# Binding a mixed hydrophobic and charged surface on a four-helix bundle

A surface that mixes oily and charged side chains poses two chemical problems at once: a binder has to shield the hydrophobic groups from water while giving partners to any polar groups it buries. The target here, a bacterial four-helix bundle protein, presented such a surface to a helical minibinder of 73 residues. All structures and outcomes described here were computed, and none was measured in an experiment.

Target sequence: MATIKEFEDLEMWQDTRLFCNKIYIHVKDIKDYSFKDQIQRASVSIMNNIAEGFERSSDADFCKFLVIAKSSAGEVRSMLYLAGDFSYITIEKRDELIQDCKKIAIKIKKLITYLQSNIKTIKH

Starting binder sequence: TPIALTLRLALISYLIQSPRMERRFDAVALRFLVEGPTPETVRDLIDVLEEVKNYIAPEYRPDAEAIIAELRQ

In silico complex, binder last:
């Protein structure tokens, strides 16, 4: 049974770490260095924003970082279409990475929903 | 901690292998988180957690059982 005490315990973070490794492996030999740098940084941003958000002291702060992480997942997914169009990766690998990215975004969205329900705001 | 329970419920929701059961679990769990622990919200959450065990992989059933045990205290 997994207990959640550290951000490393989050399955969502573990998935983003694996995803980052896949991105680095598949863009390693691309000579379009601007593209490679951008997609690598966007993929790491997913993973790091989850970790940084978990380290925050409030659910509201955690949600803010999770929104950024989800946005970075959208950026990577958008760039994967160009990676396919430019033949930097095969269409088969592109589609696999897009599905991985979508699954990560769904997990992030679900956690945001659960955290927001736990955040009660009463305005007068 | 409250955040630990929230994260554990979200994890269980992700693991549910039935979209219909997932939606039903989310409705009950989100109500519990919004309204807090009342006799009704605790009972309903326990009931749906017991049912969910049939829709998650066996290796994750102890995660659901741990929450149920905590709620019954």
């Amino acid at each position: 049974m997994a207990t959640i005490k550290e951000f490393e315990d989050l399955e969502m973070w573990q998935d983003t770490r694996l995803f980052c490794n896949k991105i680095y492996i598949h863009v390693k030999d691309i000579k379009d260095y601007s593209f490679k740098d951008q997609i690598q940084r966007a993929s790491v941003s997913i993973m790091n924003n989850i970790a940084e958000g978990f380290e925050r002291s409030s659910d509201a702060d955690f949600c803010k970082f999770l929104v950024i992480a989800k946005s970075s997942a959208g950026e990577v997914r958008s760039m994967l279409y160009l990676a396919g169009d430019f033949s930097y990766i095969t269409i088969e690998k592109r589609d696999e990475l897009i599905q991985d990215c979508k699954k990560i975004a769904i997990k992030i969205k679900k956690l945001i929903t659960y955290l927001q329900s736990n955040i009660k705001t009463i305005k007068h | 901690t409250p955040i630990a329970l929230t994260l554990r419920l979200a994890l269980i929701s992700y693991l549910i292998q039935s979209p219909r059961m997932e939606r039903r679990f989310d409705a009950v769990a989100l109500r519990f988180l919004v309204e807090g622990p009342t006799p009704e919200t605790v009972r309903d959450l326990i009931d749906v957690l017991e049912e969910v065990k049939n829709y998650i992989a066996p290796e994750y059933r102890p995660d659901a059982e741990a929450i149920i045990a905590e709620l019954r205290q």

In the starting model, binder helices 1 and 2 supplied nearly all the contacts. Each variant was compared with the parent sequence, meaning the best design up to that point, and every swap was made in the binder.

## Around the target's Y114

The first variant changed L to E at position 33, and its predicted affinity was severely compromised. In the parent sequence, L33 on helix 2 rested against the target's Y114. With glutamate there, the binder could not be placed reliably on the target, so no new contacts could be read. A carboxylate is costly to strip of water and was probably a poor cover for an aromatic ring.

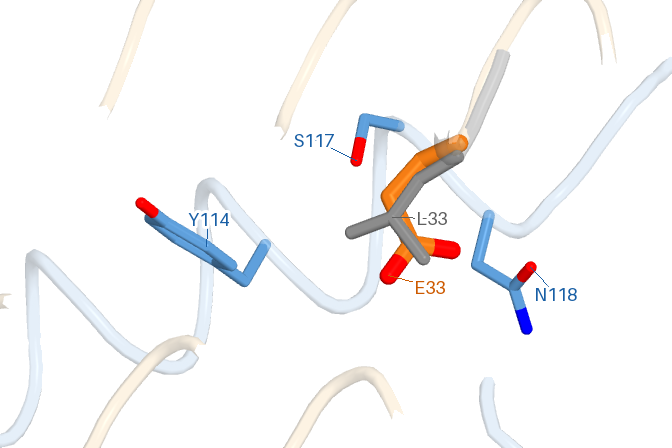
L to E at position 33, overlaid on the parent's pose, with the old side chain in gray, the new one in orange and target residues Y114, S117 and N118 in blue. Here and below, any dashes link polar atoms that lie close in one sampled model; the text goes by what most predictions agree on, which may be fewer bonds.

Following the swaps A to I at position 10 and A to M at position 29, modelled binding was greatly reduced. Both alanines had touched the target's Y114, one from each helix, and the variant had no dependable binding geometry. Alanine lets a helix approach closely, so added bulk may have held the binder away, although the two effects could not be separated.

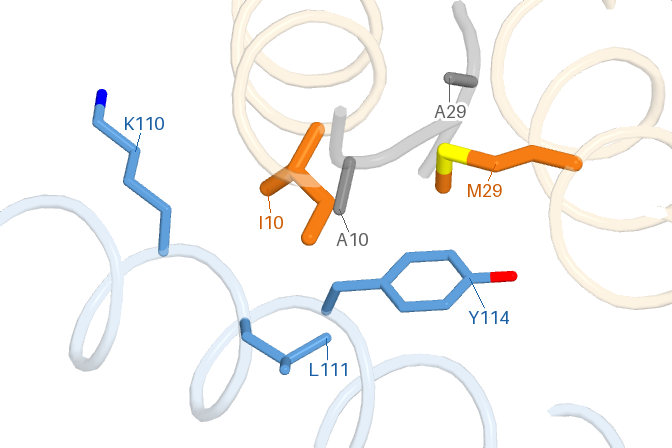
A to I at position 10 and A to M at position 29, with target residues K110, L111 and Y114.

A variant with D to E at position 26 and D to L at position 63 was predicted to bind far more loosely than the parent sequence. The binder's D26 had formed a salt bridge with the target's K110 while touching and hydrogen bonding to Y114. Its D63, on helix 4, had hydrogen bonded to the backbone of the target's A2. No trustworthy complex emerged. Glutamate kept the charge, but its extra methylene may have misaligned the carboxylate.

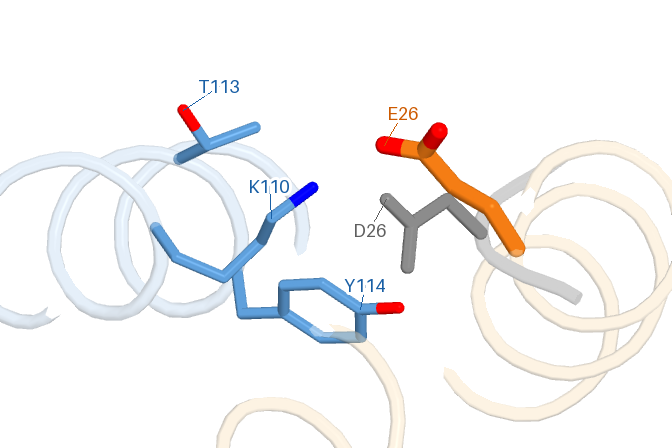
D to E at position 26, with target residues K110, T113 and Y114.

With D to S at position 26 and L to Q at position 33 introduced, computed affinity fell sharply. Both original residues had contacted the target's Y114, and the variant's placement was uncertain. Serine could not replace the salt bridge to the target's K110, and glutamine put a polar amide in place of hydrocarbon. Either loss might have sufficed.

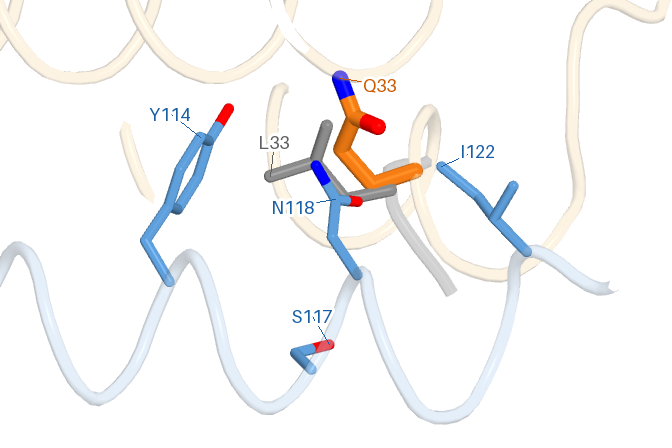
L to Q at position 33, with target residues Y114, S117, N118 and I122.

For L to Y at position 33, the predicted verdict was strongly destabilizing for binding. Leucine's contact with the target's Y114 gave way to an unresolved interface. Aromatic rings can pack well together, but tyrosine is longer, flatter and more polar than leucine. Together with the glutamate and glutamine variants, this suggested a preference for a medium-sized aliphatic side chain.

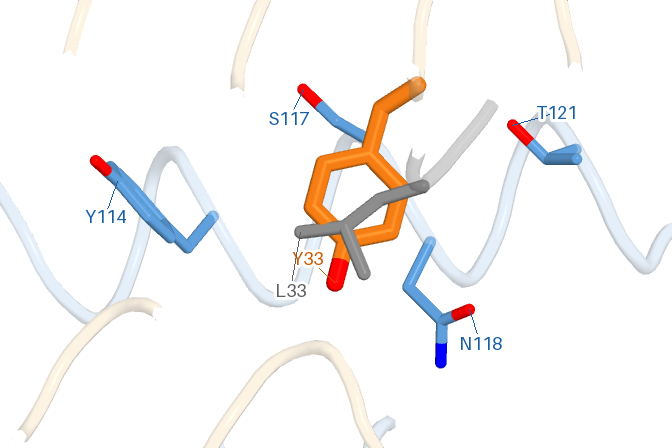
L to Y at position 33, with target residues Y114, S117, N118 and T121.

## Helix 1 and its neighbours

Set against the parent sequence, the variant with A to Q at position 10 and L to M at position 15 was a weaker binder in the prediction. The binder's A10 had sat against the target's Y114, whereas its L15 only grazed the target's E11. The new side chains could not be located with confidence. Crowding at position 10 was plausible, but this pair alone could not establish it.

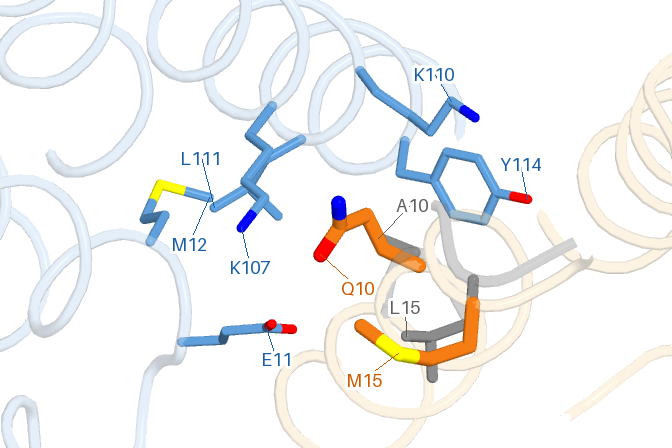
A to Q at position 10 and L to M at position 15, with target residues E11, M12, K107, K110, L111 and Y114.

Predicted affinity for T to L at position 6 was essentially unaltered. Leucine kept threonine's contacts with the target's Y114 and L115 and also reached N118, while the binder's Y14 picked up the target's I106. Meanwhile, binder residues I3, L30 and D63 lost their contacts with the target's D59, T113 and A2, respectively. Gains and losses may have cancelled, and the swap was not kept.

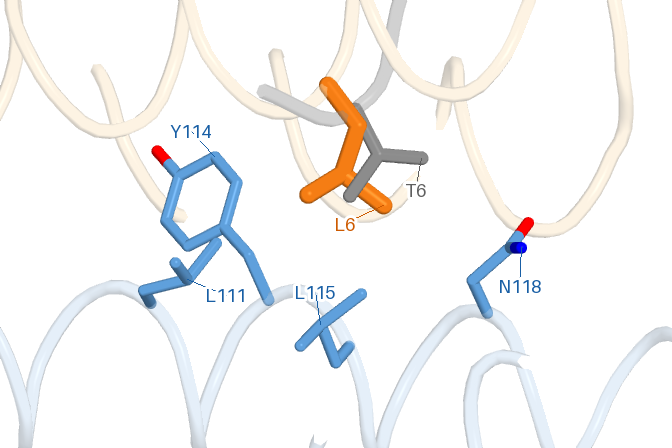
T to L at position 6, with target residues L111, Y114, L115 and N118.

Following A to Q at position 10 on its own, computed binding was greatly reduced. Where alanine had fitted against the target's Y114, glutamine left no well-defined complex, which supported the idea of a tight space. The earlier variant that also carried methionine at position 15 had suffered less, a difference the contacts did not explain.

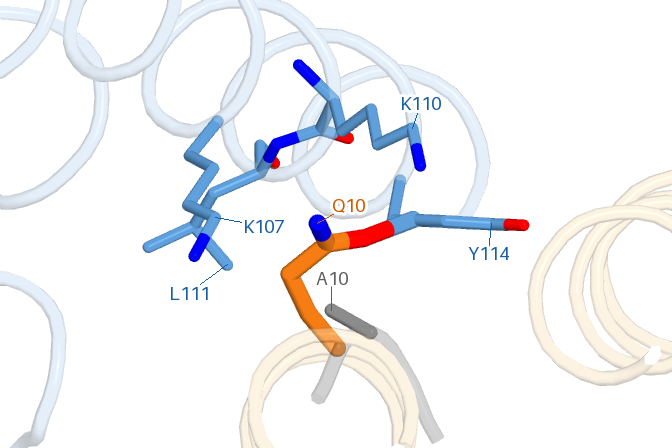
A to Q at position 10, with target residues K107, K110, L111 and Y114.

The variant with R to S at position 8 and A to L at position 29 was expected to bind much more loosely than the parent sequence. The binder's R8 had merely brushed the target's I4, while its A29 lay against the target's Y114. No reliable arrangement was found. Bulk at position 29 was again a suspect, though the loss of arginine could have contributed.

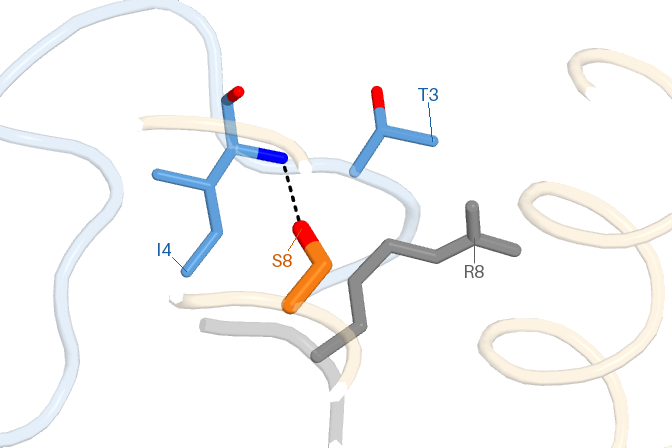
R to S at position 8, with target residues T3 and I4.

## The target's N terminus

With D to G at position 63 introduced, predicted affinity held about steady. The hydrogen bond to the backbone of the target's A2 disappeared, and glycine made no lasting contact. Water can often replace such a bond at little cost. This pointed toward position 26 as the cause of the earlier loss from swapping 26 and 63 together, although leucine at 63 was never tested alone. The parent sequence kept its aspartate.

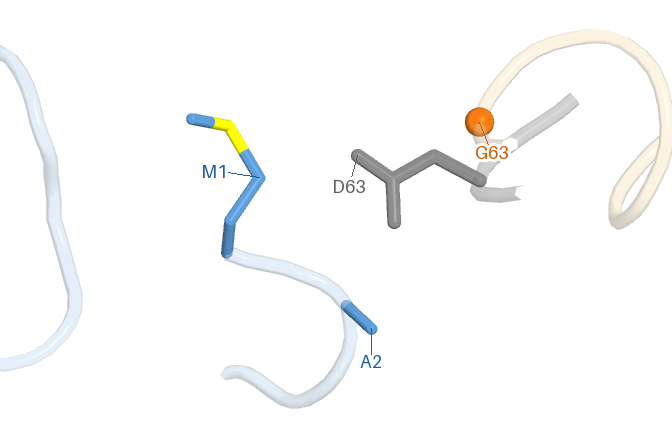
D to G at position 63, with target residues M1 and A2.

## The face of helix 2

For A to R at position 29 with V to I at position 34, the computed verdict was heavily destabilizing for binding. The alanine had met the target's Y114 and the valine its S117, but the variant settled into no convincing position. Isoleucine added just one carbon, whereas arginine added both length and charge, making it the likelier, though unproven, cause.

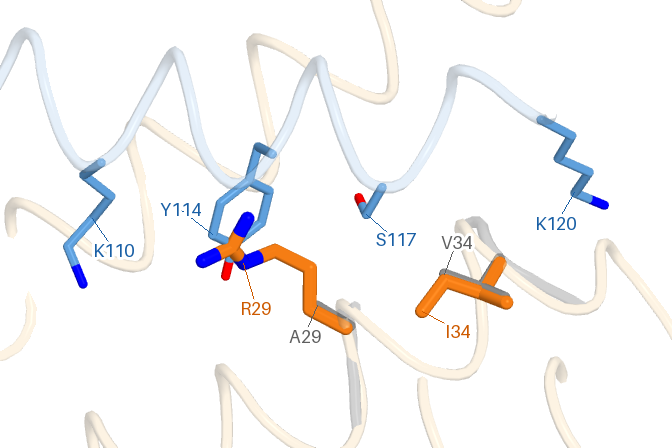
A to R at position 29 and V to I at position 34, overlaid on the parent's pose, with target residues K110, Y114, S117 and K120.

The variant with D to L at position 26, set against the parent sequence, was modelled as a far weaker binder. Its interface could not be defined. Leucine resembles aspartate in shape but could offer neither the salt bridge to the target's K110 nor the hydrogen bond to its Y114. This single swap implied that polar chemistry mattered here.

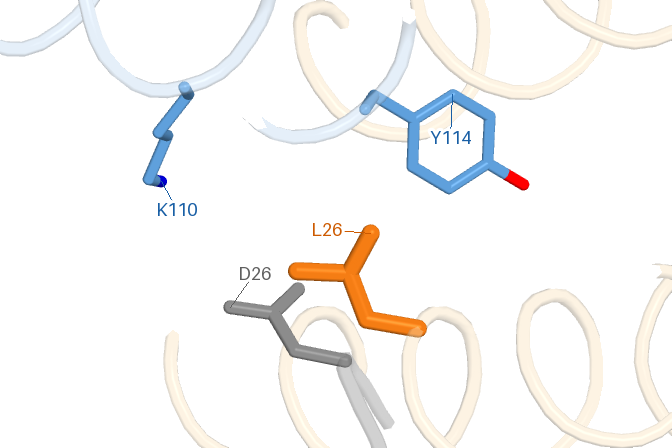
D to L at position 26, with target residues K110 and Y114.

Predicted affinity for D to R at position 26 with A to L at position 29 was badly compromised. Both positions had bordered the target's Y114, and again the complex was uncertain. Arginine would have brought a positive charge toward the target's K110, and leucine may have crowded the tyrosine ring. The starting design remained the parent sequence.

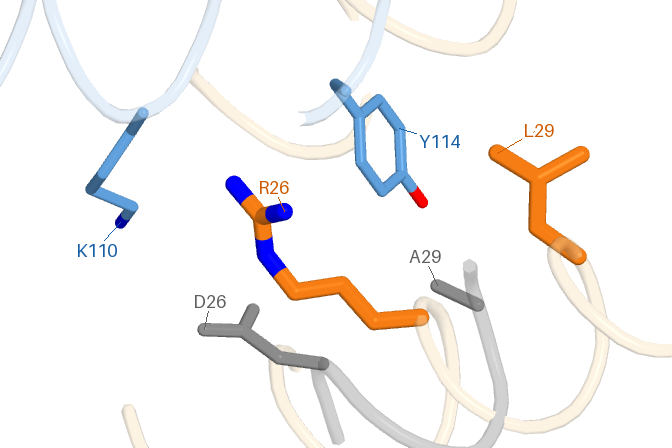
D to R at position 26 and A to L at position 29, with target residues K110 and Y114.

## The target's loop before D59 and the patch around F54

Following I to R at position 3, predicted binding was greatly enhanced. Isoleucine had lain against the target's D59 and F62 without offering a polar partner. Arginine retained the F62 contact, formed a salt bridge with D59 and hydrogen bonded to the backbone of the target's F54, R56 and S58. Backbone carbonyls are often left free where a helix ends in a loop, and beside an aspartate they probably made a good site for a guanidinium group.

Elsewhere, the binder's T6 gained a hydrogen bond to the target's N118. Binder Y14 also reached target I106, while binder L30 lost touch with target T113. This variant became the parent sequence.

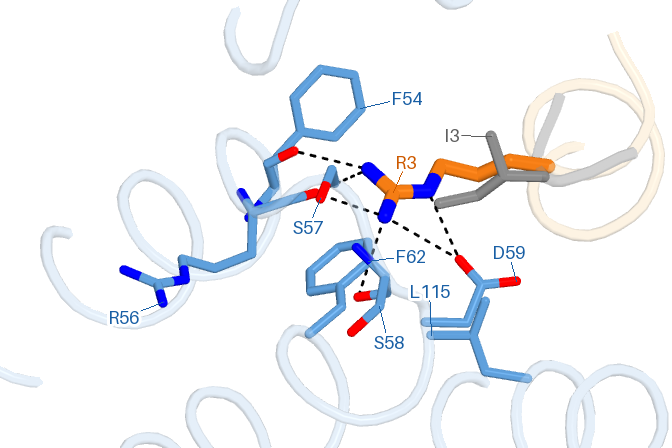
I to R at position 3, with target residues F54, R56, S57, S58, D59, F62 and L115.

Adding L to I at position 7 and L to W at position 11 gave a binder predicted to be far tighter than that new parent. Isoleucine touched the same target residues as leucine had, I4, L10, F54 and L111, and tryptophan stayed against the target's E11. The unchanged partners did not explain the gain. Different branching may have fitted the hydrophobic patch better, or the broad indole may have covered more surface, but neither swap was tested alone. Both were carried forward with R3.

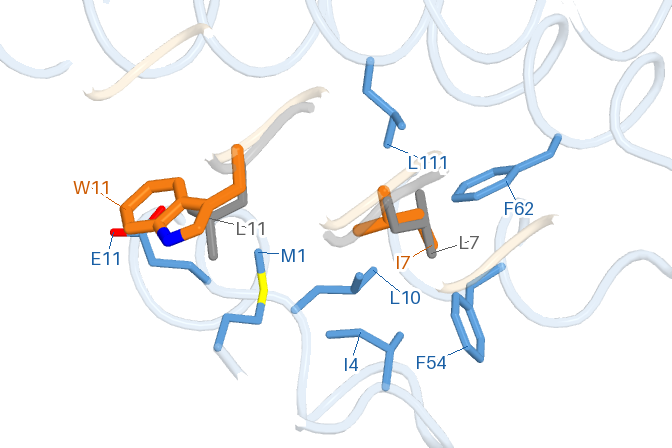
L to I at position 7 and L to W at position 11, with target residues M1, I4, L10, E11, F54, F62 and L111.

## The flanks of helices 1 and 2

With R to L at position 8 and L to H at position 9 introduced, modelled affinity fell steeply. In this parent sequence, R8 leaned on the target's I4 and L9 on the target's Y114. The variant could not be positioned with any certainty. Histidine may have been too polar beside the ring, or the arginine may have mattered, since both variants that replaced it fared poorly.

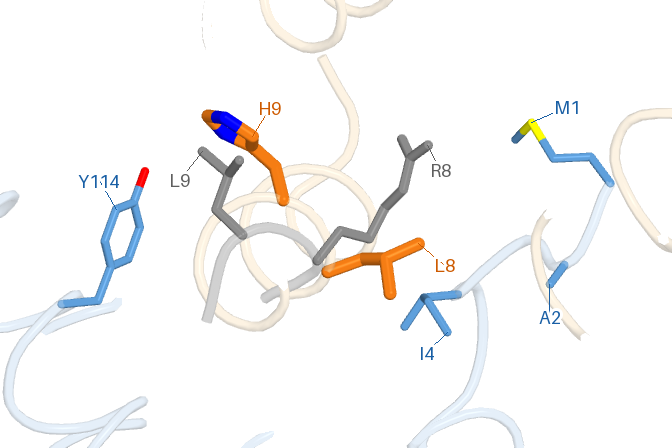
R to L at position 8 and L to H at position 9, with target residues M1, A2, I4 and Y114.

For F to P at position 25 with V to A at position 34, the predicted verdict was strongly destabilizing for binding. The binder's F25 had only skimmed the target's Y114, and its V34 had rested on the target's S117. No credible complex remained. Proline lacks a backbone amide hydrogen and may have distorted helix 2, while alanine offered less packing surface than valine. Neither swap was kept.

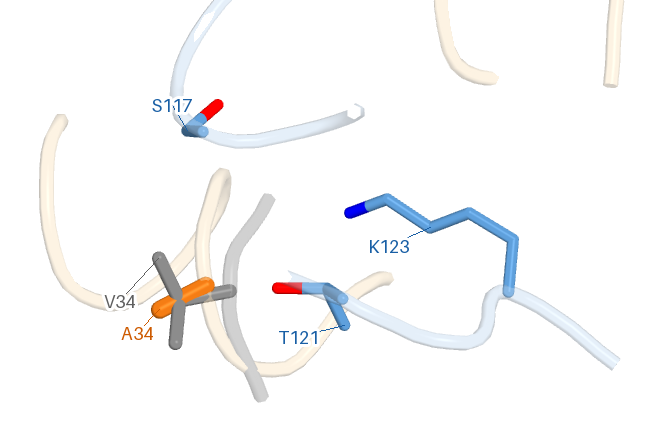
V to A at position 34, overlaid on the parent's pose, with target residues S117, T121 and K123.

## The whole interface

The best design overall carried I to R at position 3, L to I at position 7 and L to W at position 11. Its interface was modelled with confidence, and its predicted binding was far better than that of the start.

Final binder sequence: TPRALTIRLAWISYLIQSPRMERRFDAVALRFLVEGPTPETVRDLIDVLEEVKNYIAPEYRPDAEAIIAELRQ

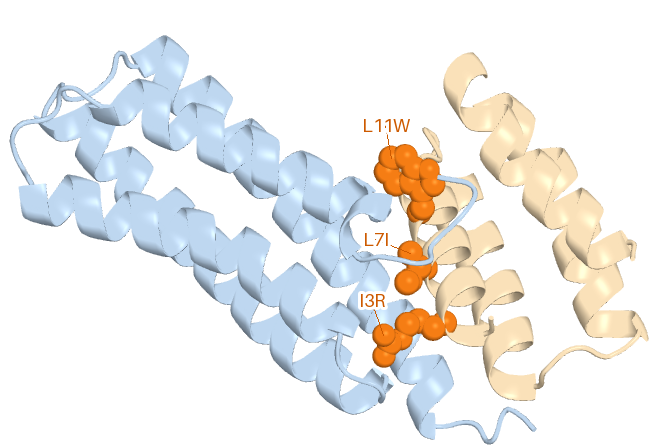
The final complex, with the target in pale blue, the binder in pale orange and the side chains that differ from the start as orange spheres.

On helix 1, the predictions favored arginine at position 3, which engaged the target's D59 and the nearby backbone. They also favored isoleucine at 7 and tryptophan at 11 as a pair, against the target's hydrophobic patch and E11. The binder's Y14 extended the contact to the target's I106 and K107.

Around the target's Y114, the favored arrangement was a close enclosure, with alanines at binder positions 10 and 29 and leucines at 9, 30 and 33. Aspartate at 26 linked that tyrosine to the target's K110, which also met the binder's S13 and E22, although positions 13, 14, 22 and 30 were never varied. Position 6 tolerated leucine and position 63 tolerated glycine, without clear benefit.

The predictions argued most directly against enlarging position 10, removing the carboxylate at 26, or placing a charged or larger polar side chain at 33. Paired swaps also cautioned against bulk at 29, a longer or positive side chain at 26, replacing R8 and L9, and combining proline in helix 2 with a smaller residue at 34.